Shaping a helical minibinder against a GatB/YqeY protein

The starting design is a 94-residue helical minibinder, modelled against a GatB/YqeY domain-containing protein from Gemmatimonadota.

Target: MDASGASLLARLQSDQAAARREQLKDRVLLLGMVIAEVKYRELELSRPIADDDVVEVIRKGIKKRRESVEMYSKAGRTDLLEKEQQEVAMLEAYLPPQVDPAEIRAAVVAAIAAGANNVGAVMGRVMPAYKGRVDGGVINAIAREELAGK

Starting design: MSEAEKEAARRLYEERREELERFMRLAERDPSKEANEIAAEFLEGLIYQLSRLGGPFEGLQAALERKIKDNGDALEAFQFLAAELDEAIERLER

This is the structural model for those sequences.
């Protein structure tokens, strides 16, 4: 049984069940929509869903809500804006901790100090720690800067 | 309704209409209980989100419950909601 791909989805489902017992209707329905979107994506994949896929669904949901916050702010609809912000906060709790760019740069510098002397070697040492949390292009750009500009 | 409010509403309604279309097509193409449950769960959340907007969606949940009670399937509910969204978008342009 592959528990890793189900751990974030299983957490969403467990939290939805808990919200139902606590009669938190807004949370039940928000999590229901996220779970539906995750399961829709699972049906479209030719491979097992992984936590990274679930994170992507959540991030897209947050992005849409932040765009709505801006629009409602311009329209003076603070009632709707506040509801969108509450949903963003609920969804953000499921994201992995954001990675500080300074942390990434420090990891790149450490890899170079340990003997990585080209971008590929740096990526091979650094990428595994950040798989699914940071775009590899970001790490690659930092690696090129550190290898060339210093 | 200000022009900024109309623009925000139009973008929101269109976005929800596109999402609705994806789950409606899932319900049409895949008769499994799993696909129907996925579609139904999305539908319930969408109805709630639209209902809190008020305006053209005031009473949406009650109206939808009456429609489904008679012939109750998810596809009919999707078709009803799609029509409500299309009408709401049209009204913004008047």
């Amino acid at each position: 049984m592959d528990a890793s791909g189900a751990s974030l989805l299983a957490r969403l489902q467990s939290d939805q069940a808990a919200a139902r017992r606590e009669q938190l209707k807004d949370r039940v329905l928000l999590l229901g929509m996220v779970i539906a979107e995750v399961k829709y994506r699972e049906l479209e994949l030719s491979r097992p869903i992984a936590d990274d896929d679930v994170v992507e669904v959540i991030r897209k949901g947050i992005k849409k809500r932040r765009e709505s916050v801006e629009m409602y702010s311009k329209a003076g609809r603070t009632d709707l804006l506040e509801k969108e912000q509450q949903e963003v906060a609920m969804l953000e709790a499921y994201l992995p901790p954001q990675v500080d760019p300074a942390e990434i740069r420090a990891a790149v510098v450490a890899a170079i100090a340990a003997g990585a002397n080209n971008v590929g070697a740096v990526m091979g040492r650094v990428m595994p720690a950040y798989k699914g949390r940071v775009d590899g292009g970001v790490i690659n750009a930092i690696a090129r800067e550190e290898l060339a500009g210093k | 309704m200000s022009e900024a409010e109309k623009e925000a509403a139009r973008r929101l309604y269109e976005e929800r209409r596109e999402e609705l279309e994806r789950f409606m097509r899932l319900a049409e193409r895949d008769p499994s209980k799993e696909a129907n449950e996925i579609a139904a769960e999305f539908l319930e959340g969408l109805i709630y989100q639209l209902s809190r907007l008020g305006g053209p969606f005031e009473g949406l949940q009650a109206a939808l419950e009456r429609k489904i009670k008679d012939n109750g399937d998810a596809l009919e509910a999707f078709q009803f909601l799609a029509a409500e969204l299309d009408e709401a978008i049209e009204r913004l342009e008047r």

The binder lays its first two helices across a helical face of the target. On helix 1, A8 and R11 touch target M71, while F23 and L26 meet target Y40. On helix 2, F42 covers target M33, Y48 hydrogen-bonds to target D26, and R52 forms salt bridges with target E84 and E87.

All structures and outcomes here are computed predictions about the interface, not measurements. Each design mutates the binder's template, the best version so far, and is compared with it.

1. Q: What do R22G, Y48F and R52L do together? A: The design ranks lower. G22 gives up the salt bridge to target E37, F48 lacks the hydroxyl that bonded to target D26, and L52 trades its links to target E84 and E87 for contact with L80 and a backbone bond to R77. The lost polar pairings probably outweigh the new contacts.

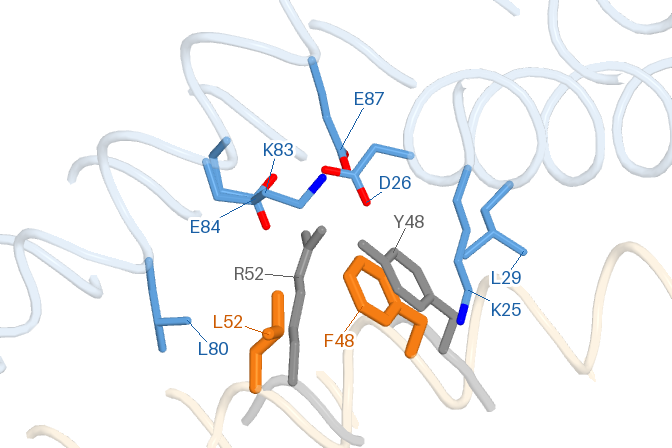
R52L and Y48F near target D26, L29, L80, K83, E84 and E87, with old side chains gray, new ones orange and target residues blue. Throughout, dashed lines are the polar contacts of just the one model drawn; the description keeps to bonds found in a majority of the models.

2. Q: How does Y48H fare alone? A: Predicted affinity rises, and this becomes the template. Histidine keeps the hydrogen bond to target D26 and the contact with L29, so a smaller polar ring may suit this spot. Elsewhere, binder R29 gains a bond to the backbone of target L43.

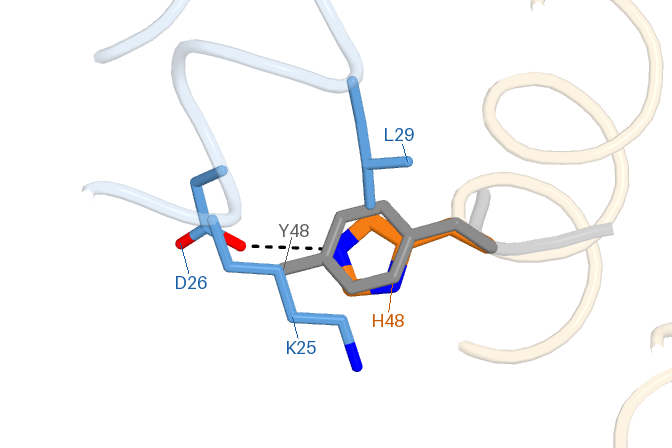
Y48H beside target K25, D26 and L29.

3. Q: What comes of A4F, A8M and E41R? A: Predicted affinity falls sharply. F4 adds contact with target K74, and M8 keeps alanine's partners, target M71 and Y72. R41 loses the hydrogen bond to target Q16 and the salt bridge to R20. That charge reversal is a likely cost, though crowding on helix 1 could contribute.

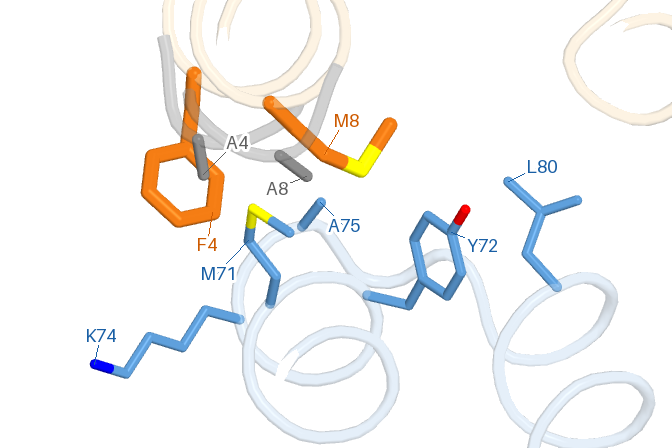
A4F and A8M near target M71, Y72, K74 and A75.

4. Q: Does F23Y make a difference? A: The ranking is essentially unchanged, so the template stays. The ring still rests against target Y40 but loses touch with E37, and the added hydroxyl finds no target partner.

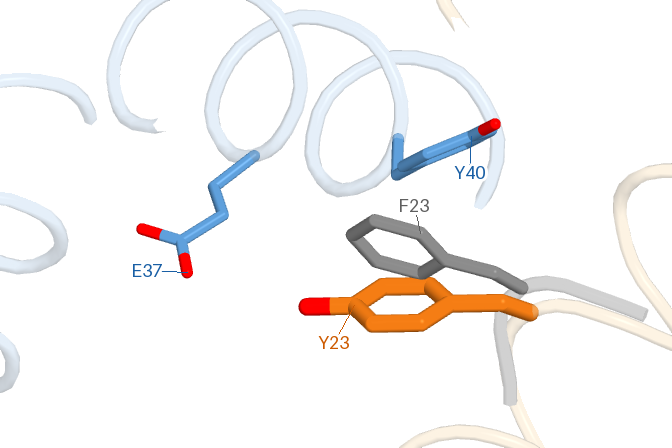
F23Y beside target E37 and Y40.

5. Q: What happens with E15K, E19R and R52K? A: The design ranks far lower. K15 and R19 turn repulsions into salt bridges with target E67 and E37, although R19 now sits near the positive target K64. K52 loses the bridges to target E84 and E87 and lies close to K83. Lysine may be unable to replace arginine's broad, forked tip here.

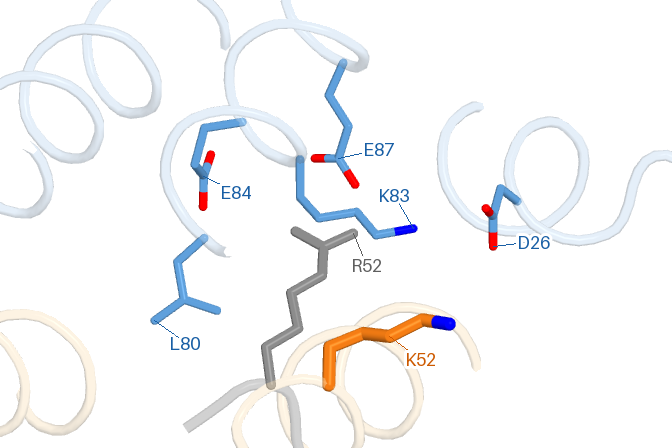
R52K near target K83, E84 and E87.

6. Q: And Q49R alone? A: Predicted affinity drops. Glutamine touched target M33 and hydrogen-bonded to E87. Arginine keeps M33 and forms salt bridges with target E84 and E87, but approaches R65. That repulsion, or competition with binder R52 for the same acids, may outweigh the gain.

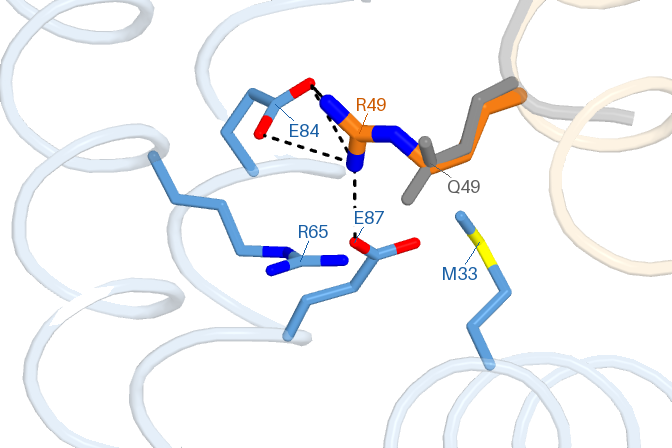
Q49R among target M33, R65, E84 and E87.

7. Q: How do R11F, F42Y and Q61E work out? A: The design ranks higher and becomes the template, carrying all three forward along with H48. F11 gives up a salt bridge to target E67 but lies against both E67 and M71, whose nonpolar side chain plausibly suits a ring. Y42 keeps target M33 and shifts from A36 and E37 to Y40. E61 has no lasting target contact. No single mutation can be given the credit.

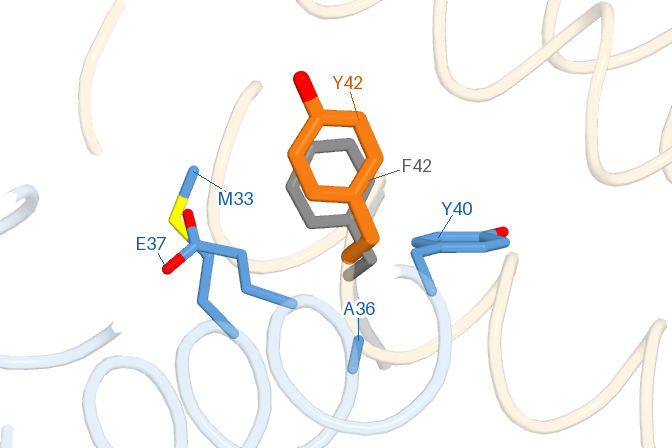
F42Y with target M33, A36, E37 and Y40.

8. Q: What is the effect of A8L, F11I and R52L? A: Predicted affinity falls. L8 touches the same target residues as alanine, while I11 keeps target M71 but loses E67. L52 again exchanges the salt bridges to target E84 and E87 for L80 and a backbone bond to R77, adding to the suspicion that arginine matters here.

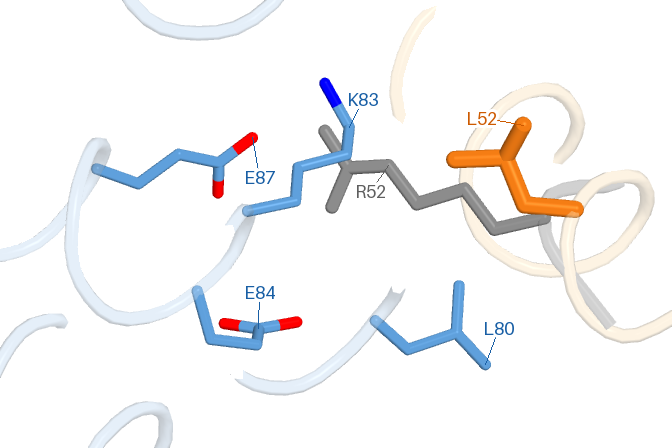
R52L near target L80, K83, E84 and E87.

9. Q: Where do R29H, L46M and Q49A lead? A: To a much lower rank. Binder position 29 only grazed target L43 and now has no stable contact. L46 and Q49 both leaned on target M33, but M46 scarcely reaches it and A49 lets go. Uncovering this methionine is a plausible cause.

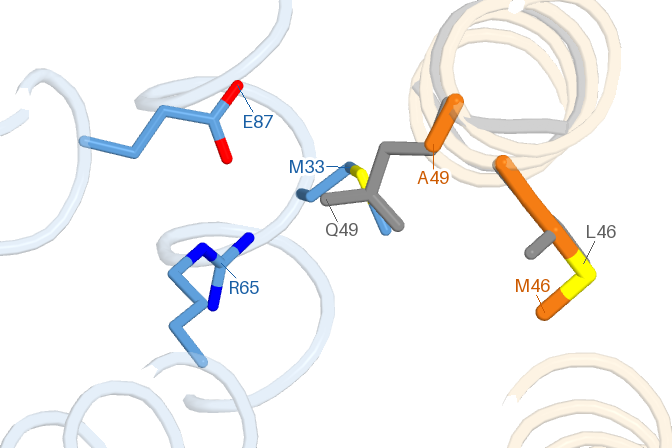
L46M and Q49A near target M33, R65 and E87.

10. Q: What does Q49R do on the current template? A: Predicted affinity falls steeply. Where glutamine simply touched target M33, arginine also bridges to E84 and E87 and presses directly against R65. The new salt bridges apparently cannot pay for crowding positive charges together.

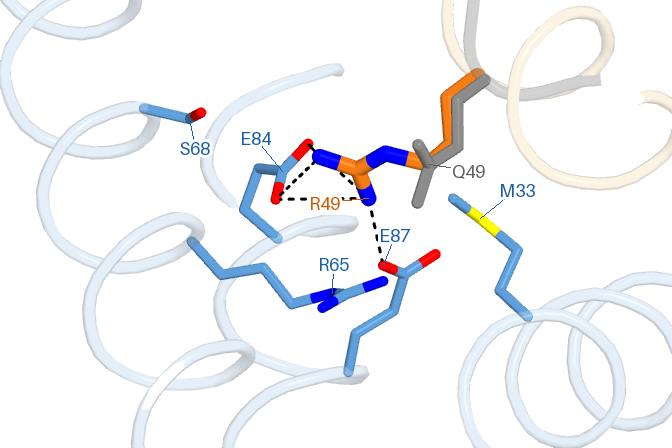
Q49R among target M33, R65, S68, E84 and E87.

11. Q: How about E5A, R22N and L53I? A: This combination ranks lower. A5 loses the salt bridge to target R77, and N22 swaps the one to target E44 for contact with Y40. I53 only skims target Y72, where leucine sat snugly. Any of these losses could be responsible.

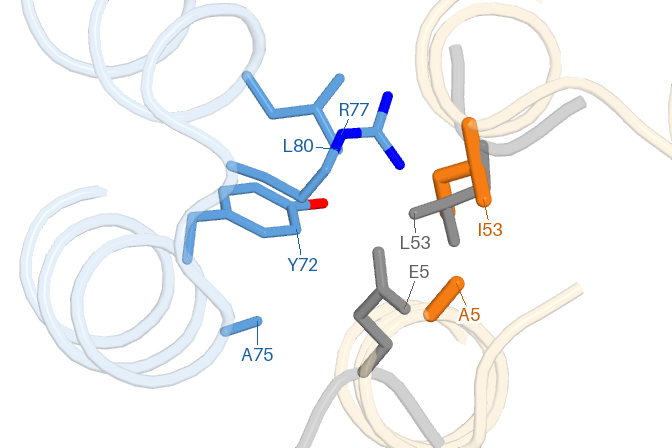
E5A and L53I near target Y72, A75, R77 and L80.

12. Q: What follows from E7D, E19F and E44N? A: A large fall in predicted affinity. The shorter D7 slips away from target M71. F19 removes a repulsion with target E37 but also the salt bridge to K64. Binder position 44 only brushes target L29, before and after, so the other mutations seem likelier causes, especially as binder E5 also loses target R77.

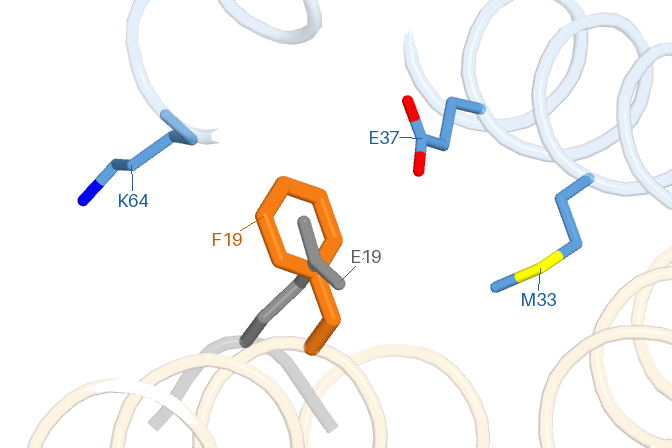
E19F near target M33, E37 and K64.

13. Q: What do E5R, F11I and E44R bring? A: The design lands far below the template. R5 turns the salt bridge with target R77 into a like-charge encounter, I11 loses target E67, and binder R44 remains marginal. Binder E7 and A8 also lose target M71, suggesting that the start of helix 1 loosens.

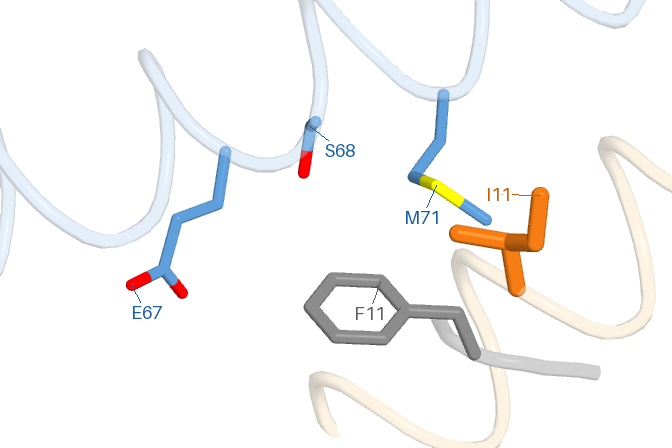
F11I beside target E67, S68 and M71.

14. Q: How do A8M, F23Y and I89L compare? A: They rank lower, although M8 extends its reach to target A75 and R77, and Y23 gains a hydrogen bond to target E37. Position 89 stays off the interface. F23Y was neutral on an earlier template, which hints at bulk at position 8 or an internal effect of L89, but the contacts do not settle it.

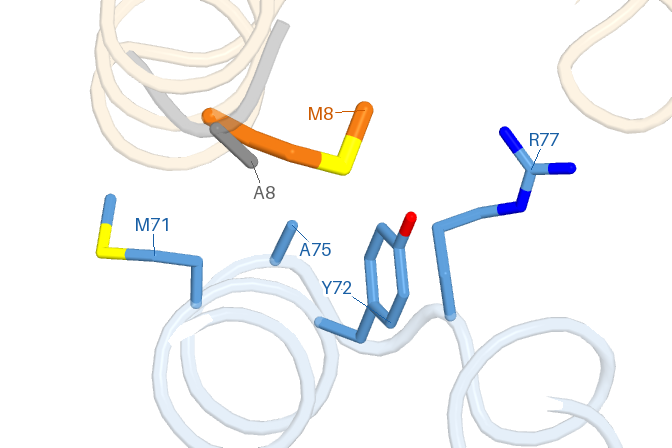
A8M among target M71, Y72, A75 and R77.

15. Q: What results from F11M, F23Y and I38M? A: Predicted affinity declines. M11 loses target E67 and Y23 loses target E37, while M38 keeps isoleucine's partners, target A36, K39 and Y40. Binder R52 also drops its bridge to target E84. Flexible methionines may hold the surface less firmly than the residues they replace.

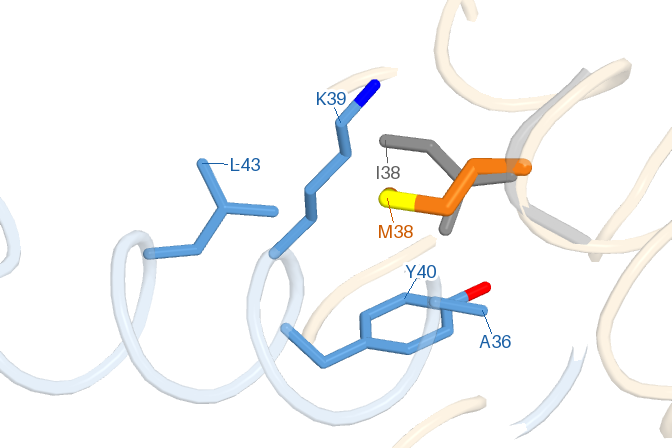
I38M beside target A36, K39, Y40 and L43.

16. Q: What does A39L do by itself? A: It lowers the rank. Alanine lightly touched target Y40, and leucine makes no lasting target contact. Farther away, binder E5 loses target R77 and binder A8 loses target Y72, so the extra bulk may shift how the helices sit.

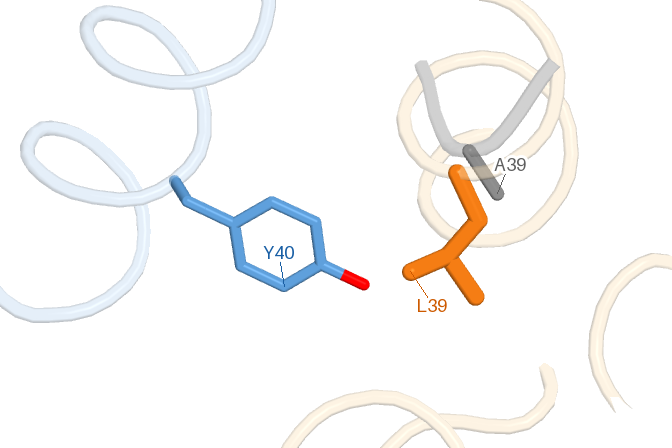
A39L near target Y40.

The best overall is design 7, which carries R11F, F42Y, Y48H and Q61E. It ranks far above the start, and its interface is predicted with confidence.

Final design: MSEAEKEAARFLYEERREELERFMRLAERDPSKEANEIAAEYLEGLIHQLSRLGGPFEGLEAALERKIKDNGDALEAFQFLAAELDEAIERLER

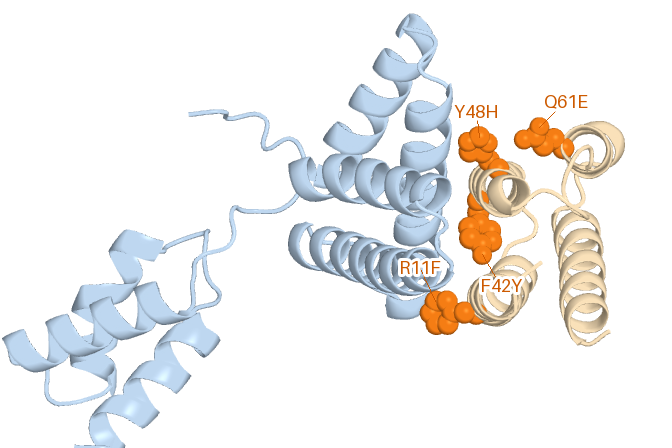
The final complex, with the target pale blue, the binder pale orange and side chains that differ from the start as orange spheres.

The predictions favor a binder that covers the target's nonpolar patches. Binder A8 and F11 lie over target M71, and L53 meets target Y72. Binder F23, L26, I38 and Y42 surround target Y40, with tyrosine tolerated at 23. Binder Y42, L46 and Q49 shelter target M33.

Around these patches, the predictions favor matched polar partners: binder E5 for target R77, E19 for K64, R22 for E44, E41 for Q16 and R20, H48 for D26, and R52 for E84 and E87. Of these, only the histidine was tested alone.

The clearest things to avoid are arginine at binder position 49, next to target R65, and leucine at 39. Designs that enlarge A8, replace F11 or R52, or reverse the charge of E5 or E41 also rank lower, though those mutations always came with others.